Client: My target is a MerR family transcriptional regulator from Desulfovibrionaceae. How does the starting minibinder sit on it?

Target: MTPDITSARNLPSRSKLYSRRQLLEITGVGEVRLTEILELGWIDPIMAGNDEPLFLVRDVYRIGKLQRIATDFDVCLTGASIIVDLLDRIETLEKRVEELRRLL

Starting binder: MKKKKERKRKLRQYKRIIKALEALLKRLDKMAKVVREVMEEVEEKNDDGEDKIAQELKELLREIDKTAGILDRLLMANKRQAAEILKELKKD

Folding the sequences together gives this model.
Amino acid sequence: MTPDITSARNLPSRSKLYSRRQLLEITGVGEVRLTEILELGWIDPIMAGNDEPLFLVRDVYRIGKLQRIATDFDVCLTGASIIVDLLDRIETLEKRVEELRRLL
Amino acid sequence: MKKKKERKRKLRQYKRIIKALEALLKRLDKMAKVVREVMEEVEEKNDDGEDKIAQELKELLREIDKTAGILDRLLMANKRQAAEILKELKKD
Repeated sequence: MTPDITSARNLPSRSKLYSRRQLLEITGVGEVRLTEILELGWIDPIMAGNDEPLFLVRDVYRIGKLQRIATDFDVCLTGASIIVDLLDRIETLEKRVEELRRLL
Repeated sequence: MKKKKERKRKLRQYKRIIKALEALLKRLDKMAKVVREVMEEVEEKNDDGEDKIAQELKELLREIDKTAGILDRLLMANKRQAAEILKELKKD
């Protein structure tokens, strides 16, 4: 298998890449919604040789979180993306605090 | 049609998100408290070699405070929506 690894520019390791079709199937988001997400600059896909976007596992998980939050809280796509960013930021901040405590 | 039932459903959804946002603010408050405690330890030792760590702690606290501010505005917006729905339900 599989055509999903061929054009990754920043593939330093064995990261799996997902096609647009695979991402839509996994996450359940619609094509229009994905276009809106990409226009926000919220996800930065890796562009394949004929301008097809490829997505990292992290992108798939973030879009999956977005779908869950938009559904669970009945918020618009933009609102859901803000909440996902806040959650990711909070998790990053918690890790930085823990790392600093270990140094001291 | 069934406007009252739809309003009750939306109110429940707003209550859920308000509760989730409040939990996130508590996590940020905890982090800020820990960072301030560590900053006091660094200052009390009066170690000039630790200026880079003090700078990182100040930046971290600033990022926590900025994030809490965004979250608080979002919380207040959702509370206003819930209050409006509750007000309309009480008119009936």

Consultant: It lays two helices along a mostly helical site. On binder helix 1, I17 and A20 meet target F73, L24 and L28 meet target I90, and R27 forms a salt bridge with target E94. Helix 2 covers target residues from L86 to L100. All structures and outcomes here are model predictions, not experimental results.

Client: What happens with the binder replacements I17->T and I53->V?

Consultant: Predicted binding is weaker. On helix 1, I17 rests against target F73, whereas the smaller, more polar threonine only grazes target V75. On helix 2, V53 sits more firmly against target L104 than I53 does. Uncovering F73 may be the cost, though the two effects aren't separated.

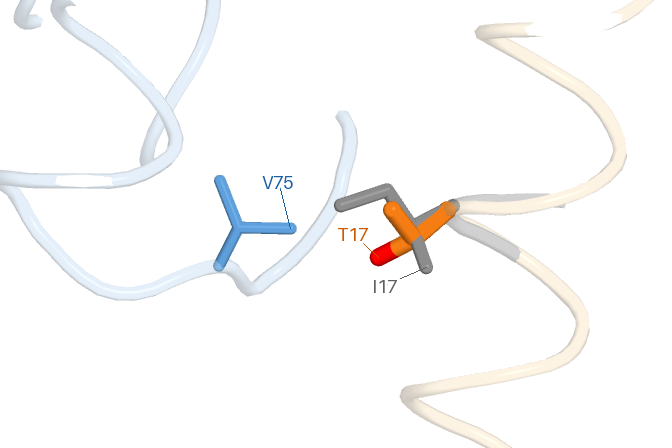
I17->T beside target V75, with the old binder laid onto the new pose, the old side chain gray, the new one orange and the target blue. Here and below, any dashes link polar atoms that lie close in one sampled model; only those that persist from model to model count as bonds in the text.

Client: How about R16->Y with V34->M?

Consultant: This mutant is inferior by the score to the parent sequence, meaning the best design so far. Tyrosine turns light contact at position 16 into packing against target F73 and D74. Farther along helix 1, methionine loosens valine's hold on target V97 and R101, which may outweigh that gain.

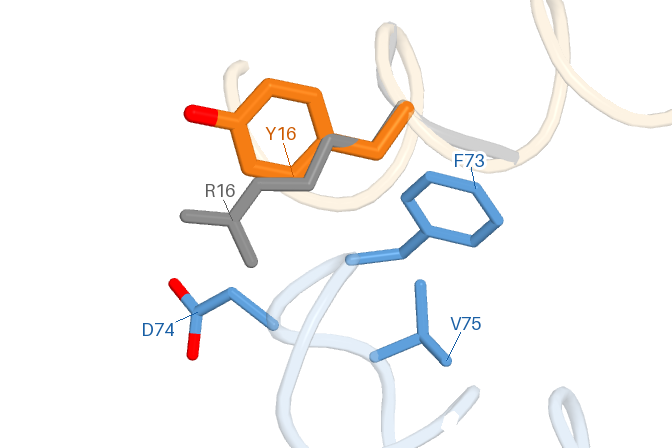
R16->Y near target F73, D74 and V75, with the old binder overlaid on the new pose.

Client: And I17->W together with E56->L?

Consultant: The modelled interaction is about the same. Tryptophan keeps target F73 and also reaches I83, while L56 gives up a faint touch on target L100. Binder L28 and L60 lose target I90 and V97, respectively, so gains and losses may cancel.

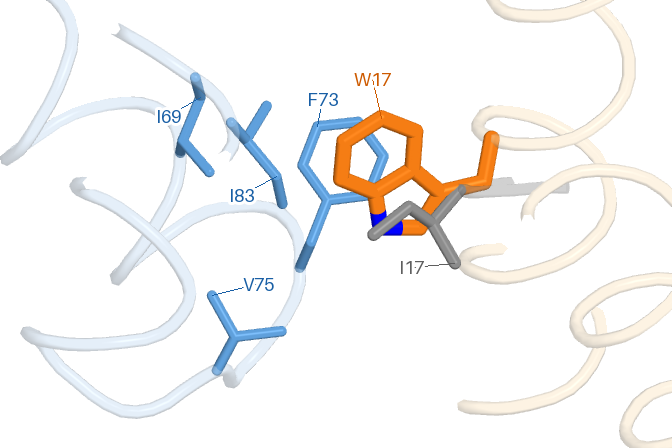
I17->W among target I69, F73, V75 and I83.

Client: What does E63->F do alone?

Consultant: It makes predicted binding weaker. Helix 2 trades its salt bridge with target R96 for a ring lying against target R89. The pose shifts, adding some helix 2 contacts but separating binder Q13, L24 and V34 from target D74, I90 and R101. A large nonpolar ring seems poorly suited beside these arginines.

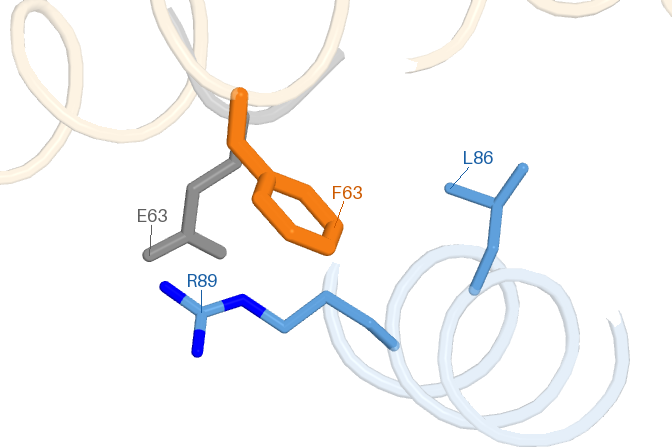
E63->F near target L86 and R89, with the old binder overlaid on the new pose.

Client: What if I17->T comes with A20->I?

Consultant: Predicted binding is essentially unchanged. T17 again leaves target F73, but one turn along, I20 spans target F73 and I83, where alanine reaches only F73. The larger hydrophobic side chain may make up for the threonine. The starting design remains the parent sequence.

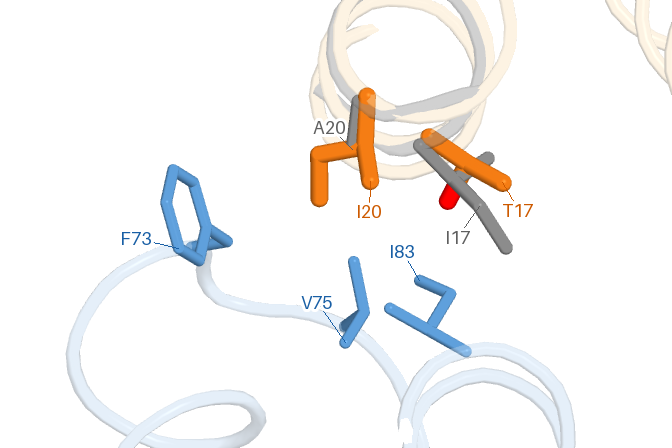
A20->I and I17->T near target F73, V75 and I83, with the old binder overlaid on the new pose.

Client: How do R16->W and L60->F fare?

Consultant: The modelled interaction gets weaker. W16 settles against target I69 and F73, where arginine has only light contact with the target. F60 adds target L93 to leucine's partners, R96 and V97. These added contacts don't explain the decline.

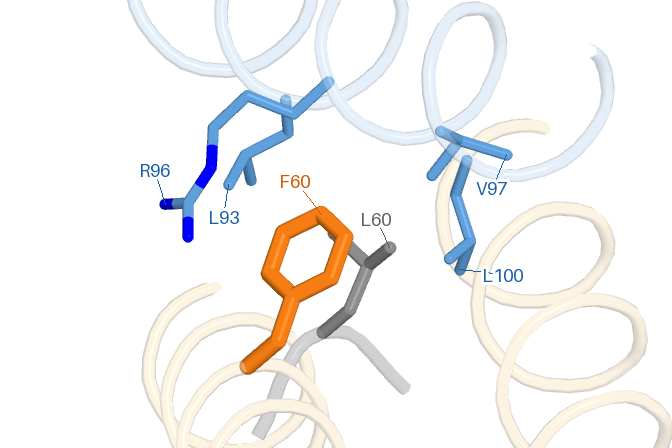
L60->F beside target L93, R96, V97 and L100.

Client: What about A20->I with L60->T?

Consultant: Predicted binding is stronger, and this mutant becomes the parent sequence. I20 again adds target I83 to F73. The smaller T60 keeps target R96 but releases V97, and binder V34 and V38 come away from target V97 and L104. Better filling of the hydrophobic patch by I20 is plausible, but neither replacement can take the credit alone.

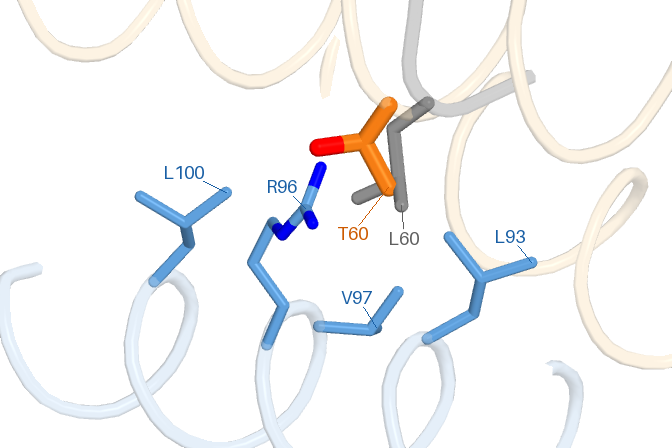
L60->T beside target L93, R96, V97 and L100.

Client: On that background, what do E50->Y and T67->A do?

Consultant: The pair is inferior by the score. Position 50, in the binder's loop, leans on target L104 with either side chain. On helix 2, alanine loses threonine's light contacts with target L86, R89 and L93. Those may matter, but other contacts appear elsewhere, so the cause is unclear.

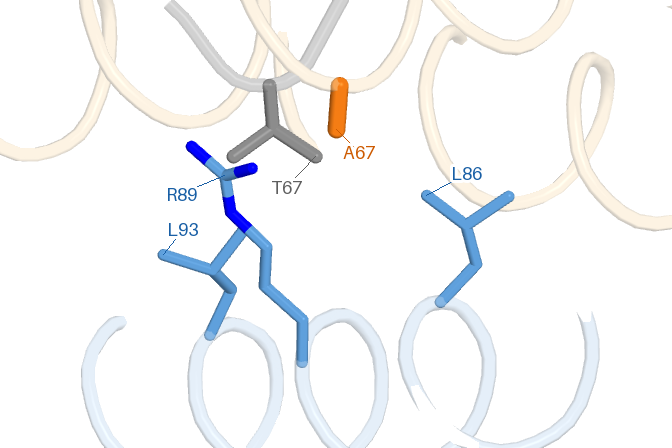
T67->A near target L86, R89 and L93.

Client: And M31->L plus L74->F?

Consultant: The modelled interaction gets stronger, so both are carried forward. Leucine keeps methionine's partners, target L93, E94 and V97, with a less flexible side chain. On helix 2, L74 only brushes target I82 and L86, whereas phenylalanine lies against I82. Binder I64 also gains contact with target L93. Either replacement could be improving the hydrophobic fit.

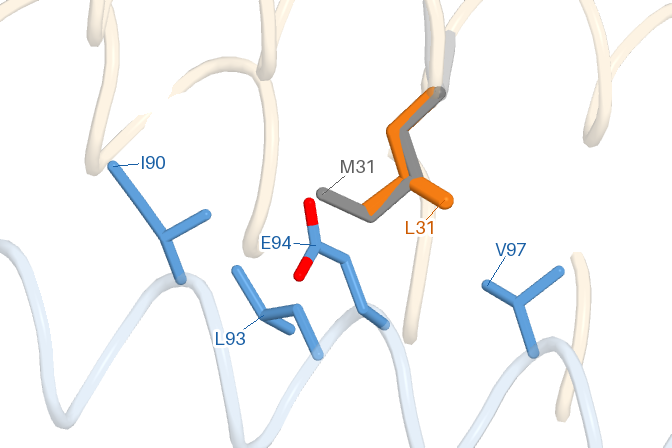
M31->L among target I90, L93, E94 and V97.

Client: What comes of R27->Y and L28->F?

Consultant: Predicted binding is far weaker. Tyrosine offers target E94 a hydrogen bond and packing in place of arginine's salt bridge. Both new rings contact target I90, while binder L24 loses it, and binder L31 and V34 lose target V97 and R101. The missing charge pair and crowding around I90 are both plausible causes.

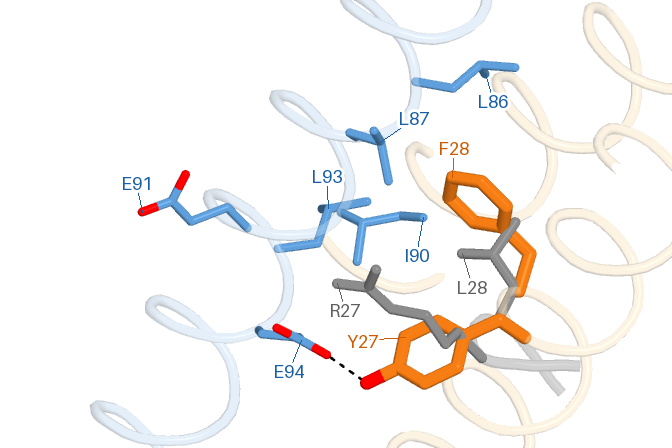
R27->Y and L28->F near target L86, L87, I90, E91, L93 and E94.

Client: How does V42->A with T67->V compare?

Consultant: It is level with the parent sequence by the score, and isn't kept. Alanine drops the contact between binder position 42 and target L104. Valine, similar in shape to threonine, still meets target R89, which suggests the hydroxyl at position 67 is dispensable.

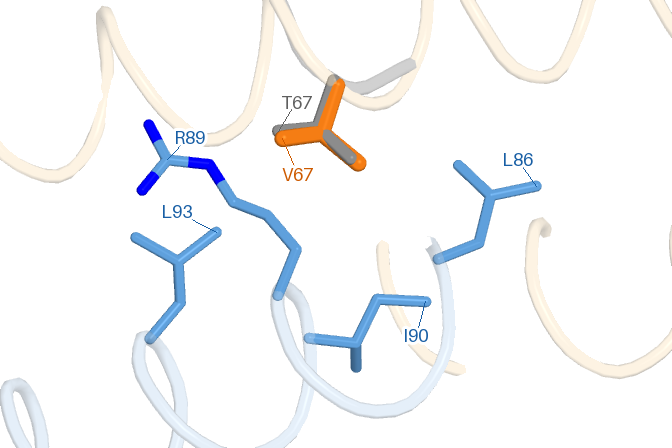
T67->V beside target L86, R89, I90 and L93.

Client: What about V34->Y and L71->A?

Consultant: There is little change in predicted binding. Position 34 swaps target R101 for V97, and binder E41 picks up R101 through a salt bridge. Even alanine at 71 reaches target L86, now joined by binder L24. The contacts seem to be redistributed without net benefit.

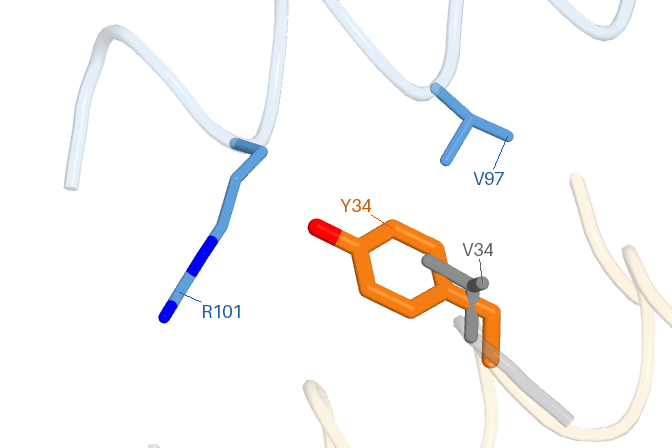
V34->Y near target V97 and R101.

Client: And L28->R alongside E56->D?

Consultant: This time the modelled interaction gets weaker. Leucine sits against target I90, but arginine finds no lasting partner. The shorter acid at 56 still contacts target L100. That points, without proof, to the charge at 28 being a poor match for a nonpolar surface.

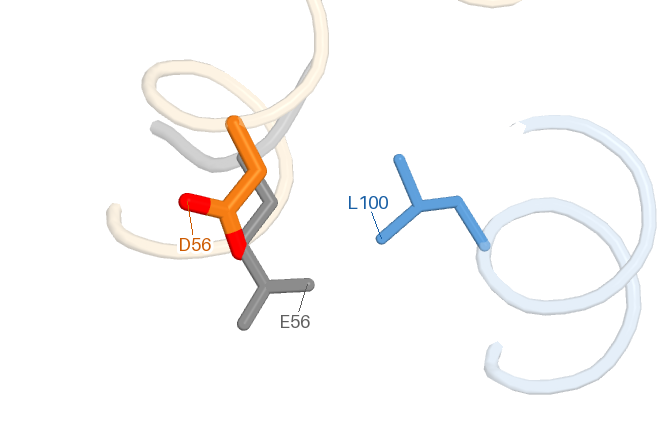
E56->D beside target L100.

Client: What is the effect of I20->D with V38->A?

Consultant: The mutant is inferior by the score. Aspartate loses target I83 and hardly reaches F73, while alanine leaves target R101 and only skims L104. Putting a carboxylate by a hydrophobic patch is probably costly, though the lost packing at 38 may contribute.

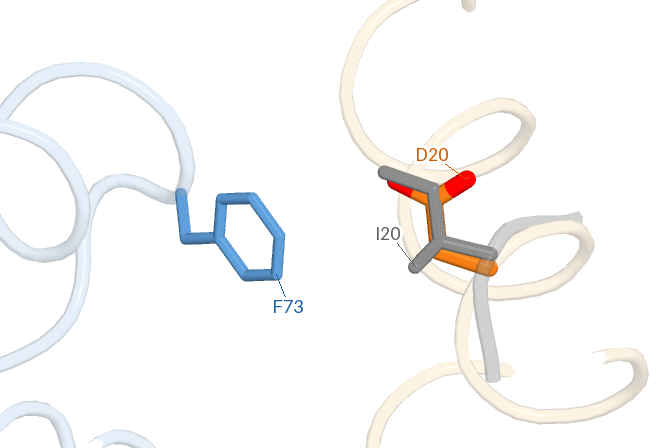
I20->D near target F73, with the old binder overlaid on the new pose.

Client: How about L31->F and E56->Q?

Consultant: Predicted binding holds roughly steady, and the parent sequence stays. F31 meets the same target L93, E94 and V97 as leucine, and glutamine keeps target L100. Binder L57 gains target V97, while binder V34 and I64 lose contacts. Position 31 appears to have room for a ring.

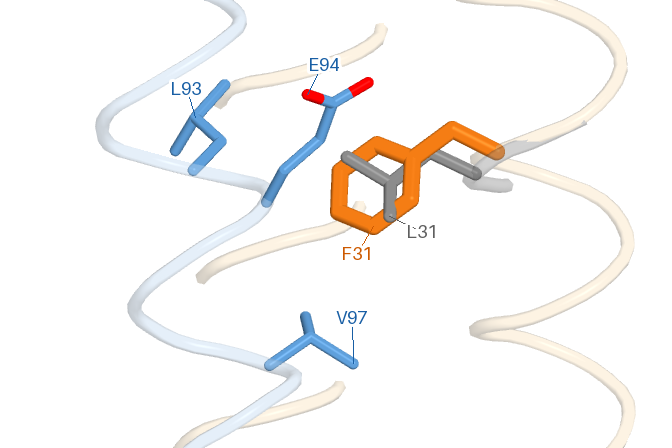
L31->F against target L93, E94 and V97.

Client: What does R16->N do by itself?

Consultant: It is superior by the score and joins the parent sequence. In the preceding design, arginine lies against target F73 and D74 and hydrogen-bonds to the backbone of F73. Asparagine bonds to the backbone of both, and binder R12 gains a salt bridge with target D74. The gain belongs to this replacement, probably because a short amide fits the backbone there and leaves D74 available to R12.

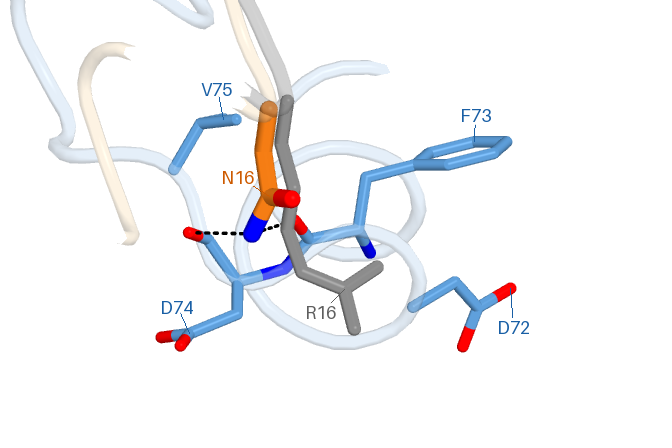
R16->N beside target D72, F73, D74 and V75.

Client: And E63->Q with L71->T?

Consultant: The modelled interaction stays much the same, so neither is kept. In this parent sequence, E63 has a salt bridge with target R89 and touches L93. Glutamine instead hydrogen-bonds to R89 and lies along it, while T71 retains target L86. A polar partner for the arginine may be enough, even without charge.

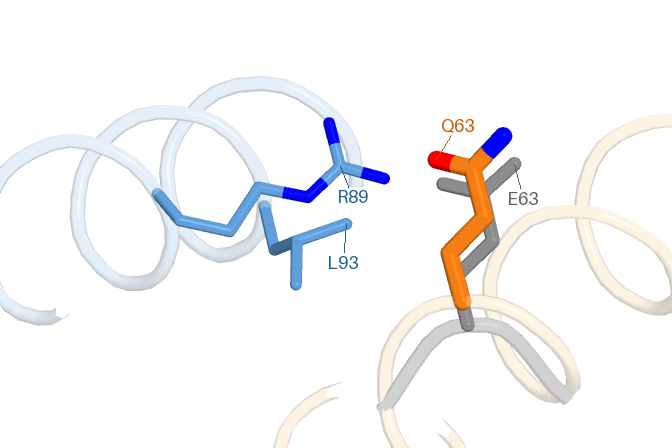
E63->Q near target R89 and L93.

Client: Which design is best overall?

Consultant: The one carrying R16->N, A20->I, M31->L, L60->T and L74->F. Its predicted binding is far stronger than the starting design's, and its interface is modelled with confidence.

Final binder: MKKKKERKRKLRQYKNIIKILEALLKRLDKLAKVVREVMEEVEEKNDDGEDKIAQELKETLREIDKTAGILDRFLMANKRQAAEILKELKKD

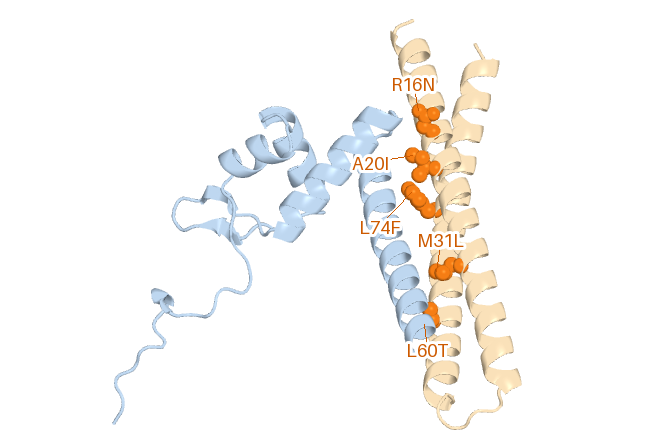
The final complex, with the target pale blue, the binder pale orange and the side chains that differ from the start as orange spheres.

Client: So what does this target want from a binder?

Consultant: The predictions favor a long hydrophobic face with well-placed polar partners. On helix 1, that means isoleucine at 20 for target F73 and I83, leucines at 24 and 28 for target I90, and leucine or a similar hydrophobe at 31 for target L93 and V97. On helix 2, I64 covers target L93, F74 covers target I82, and a small threonine suffices at 60. The gains at 20 and 60, and at 31 and 74, come as pairs, so their individual shares are unknown.

For polar contacts, they favor asparagine at 16 against the target's F73 and D74 backbone, arginines at 12 and 27 for target D74 and E94, and glutamate or glutamine at 63 for target R89.

They disfavor phenylalanine at 63 and, judging from paired replacements, aspartate at 20, arginine at 28 and especially aromatic rings at 27 and 28 together. Extra bulk and extra contacts alone don't reliably strengthen predicted binding.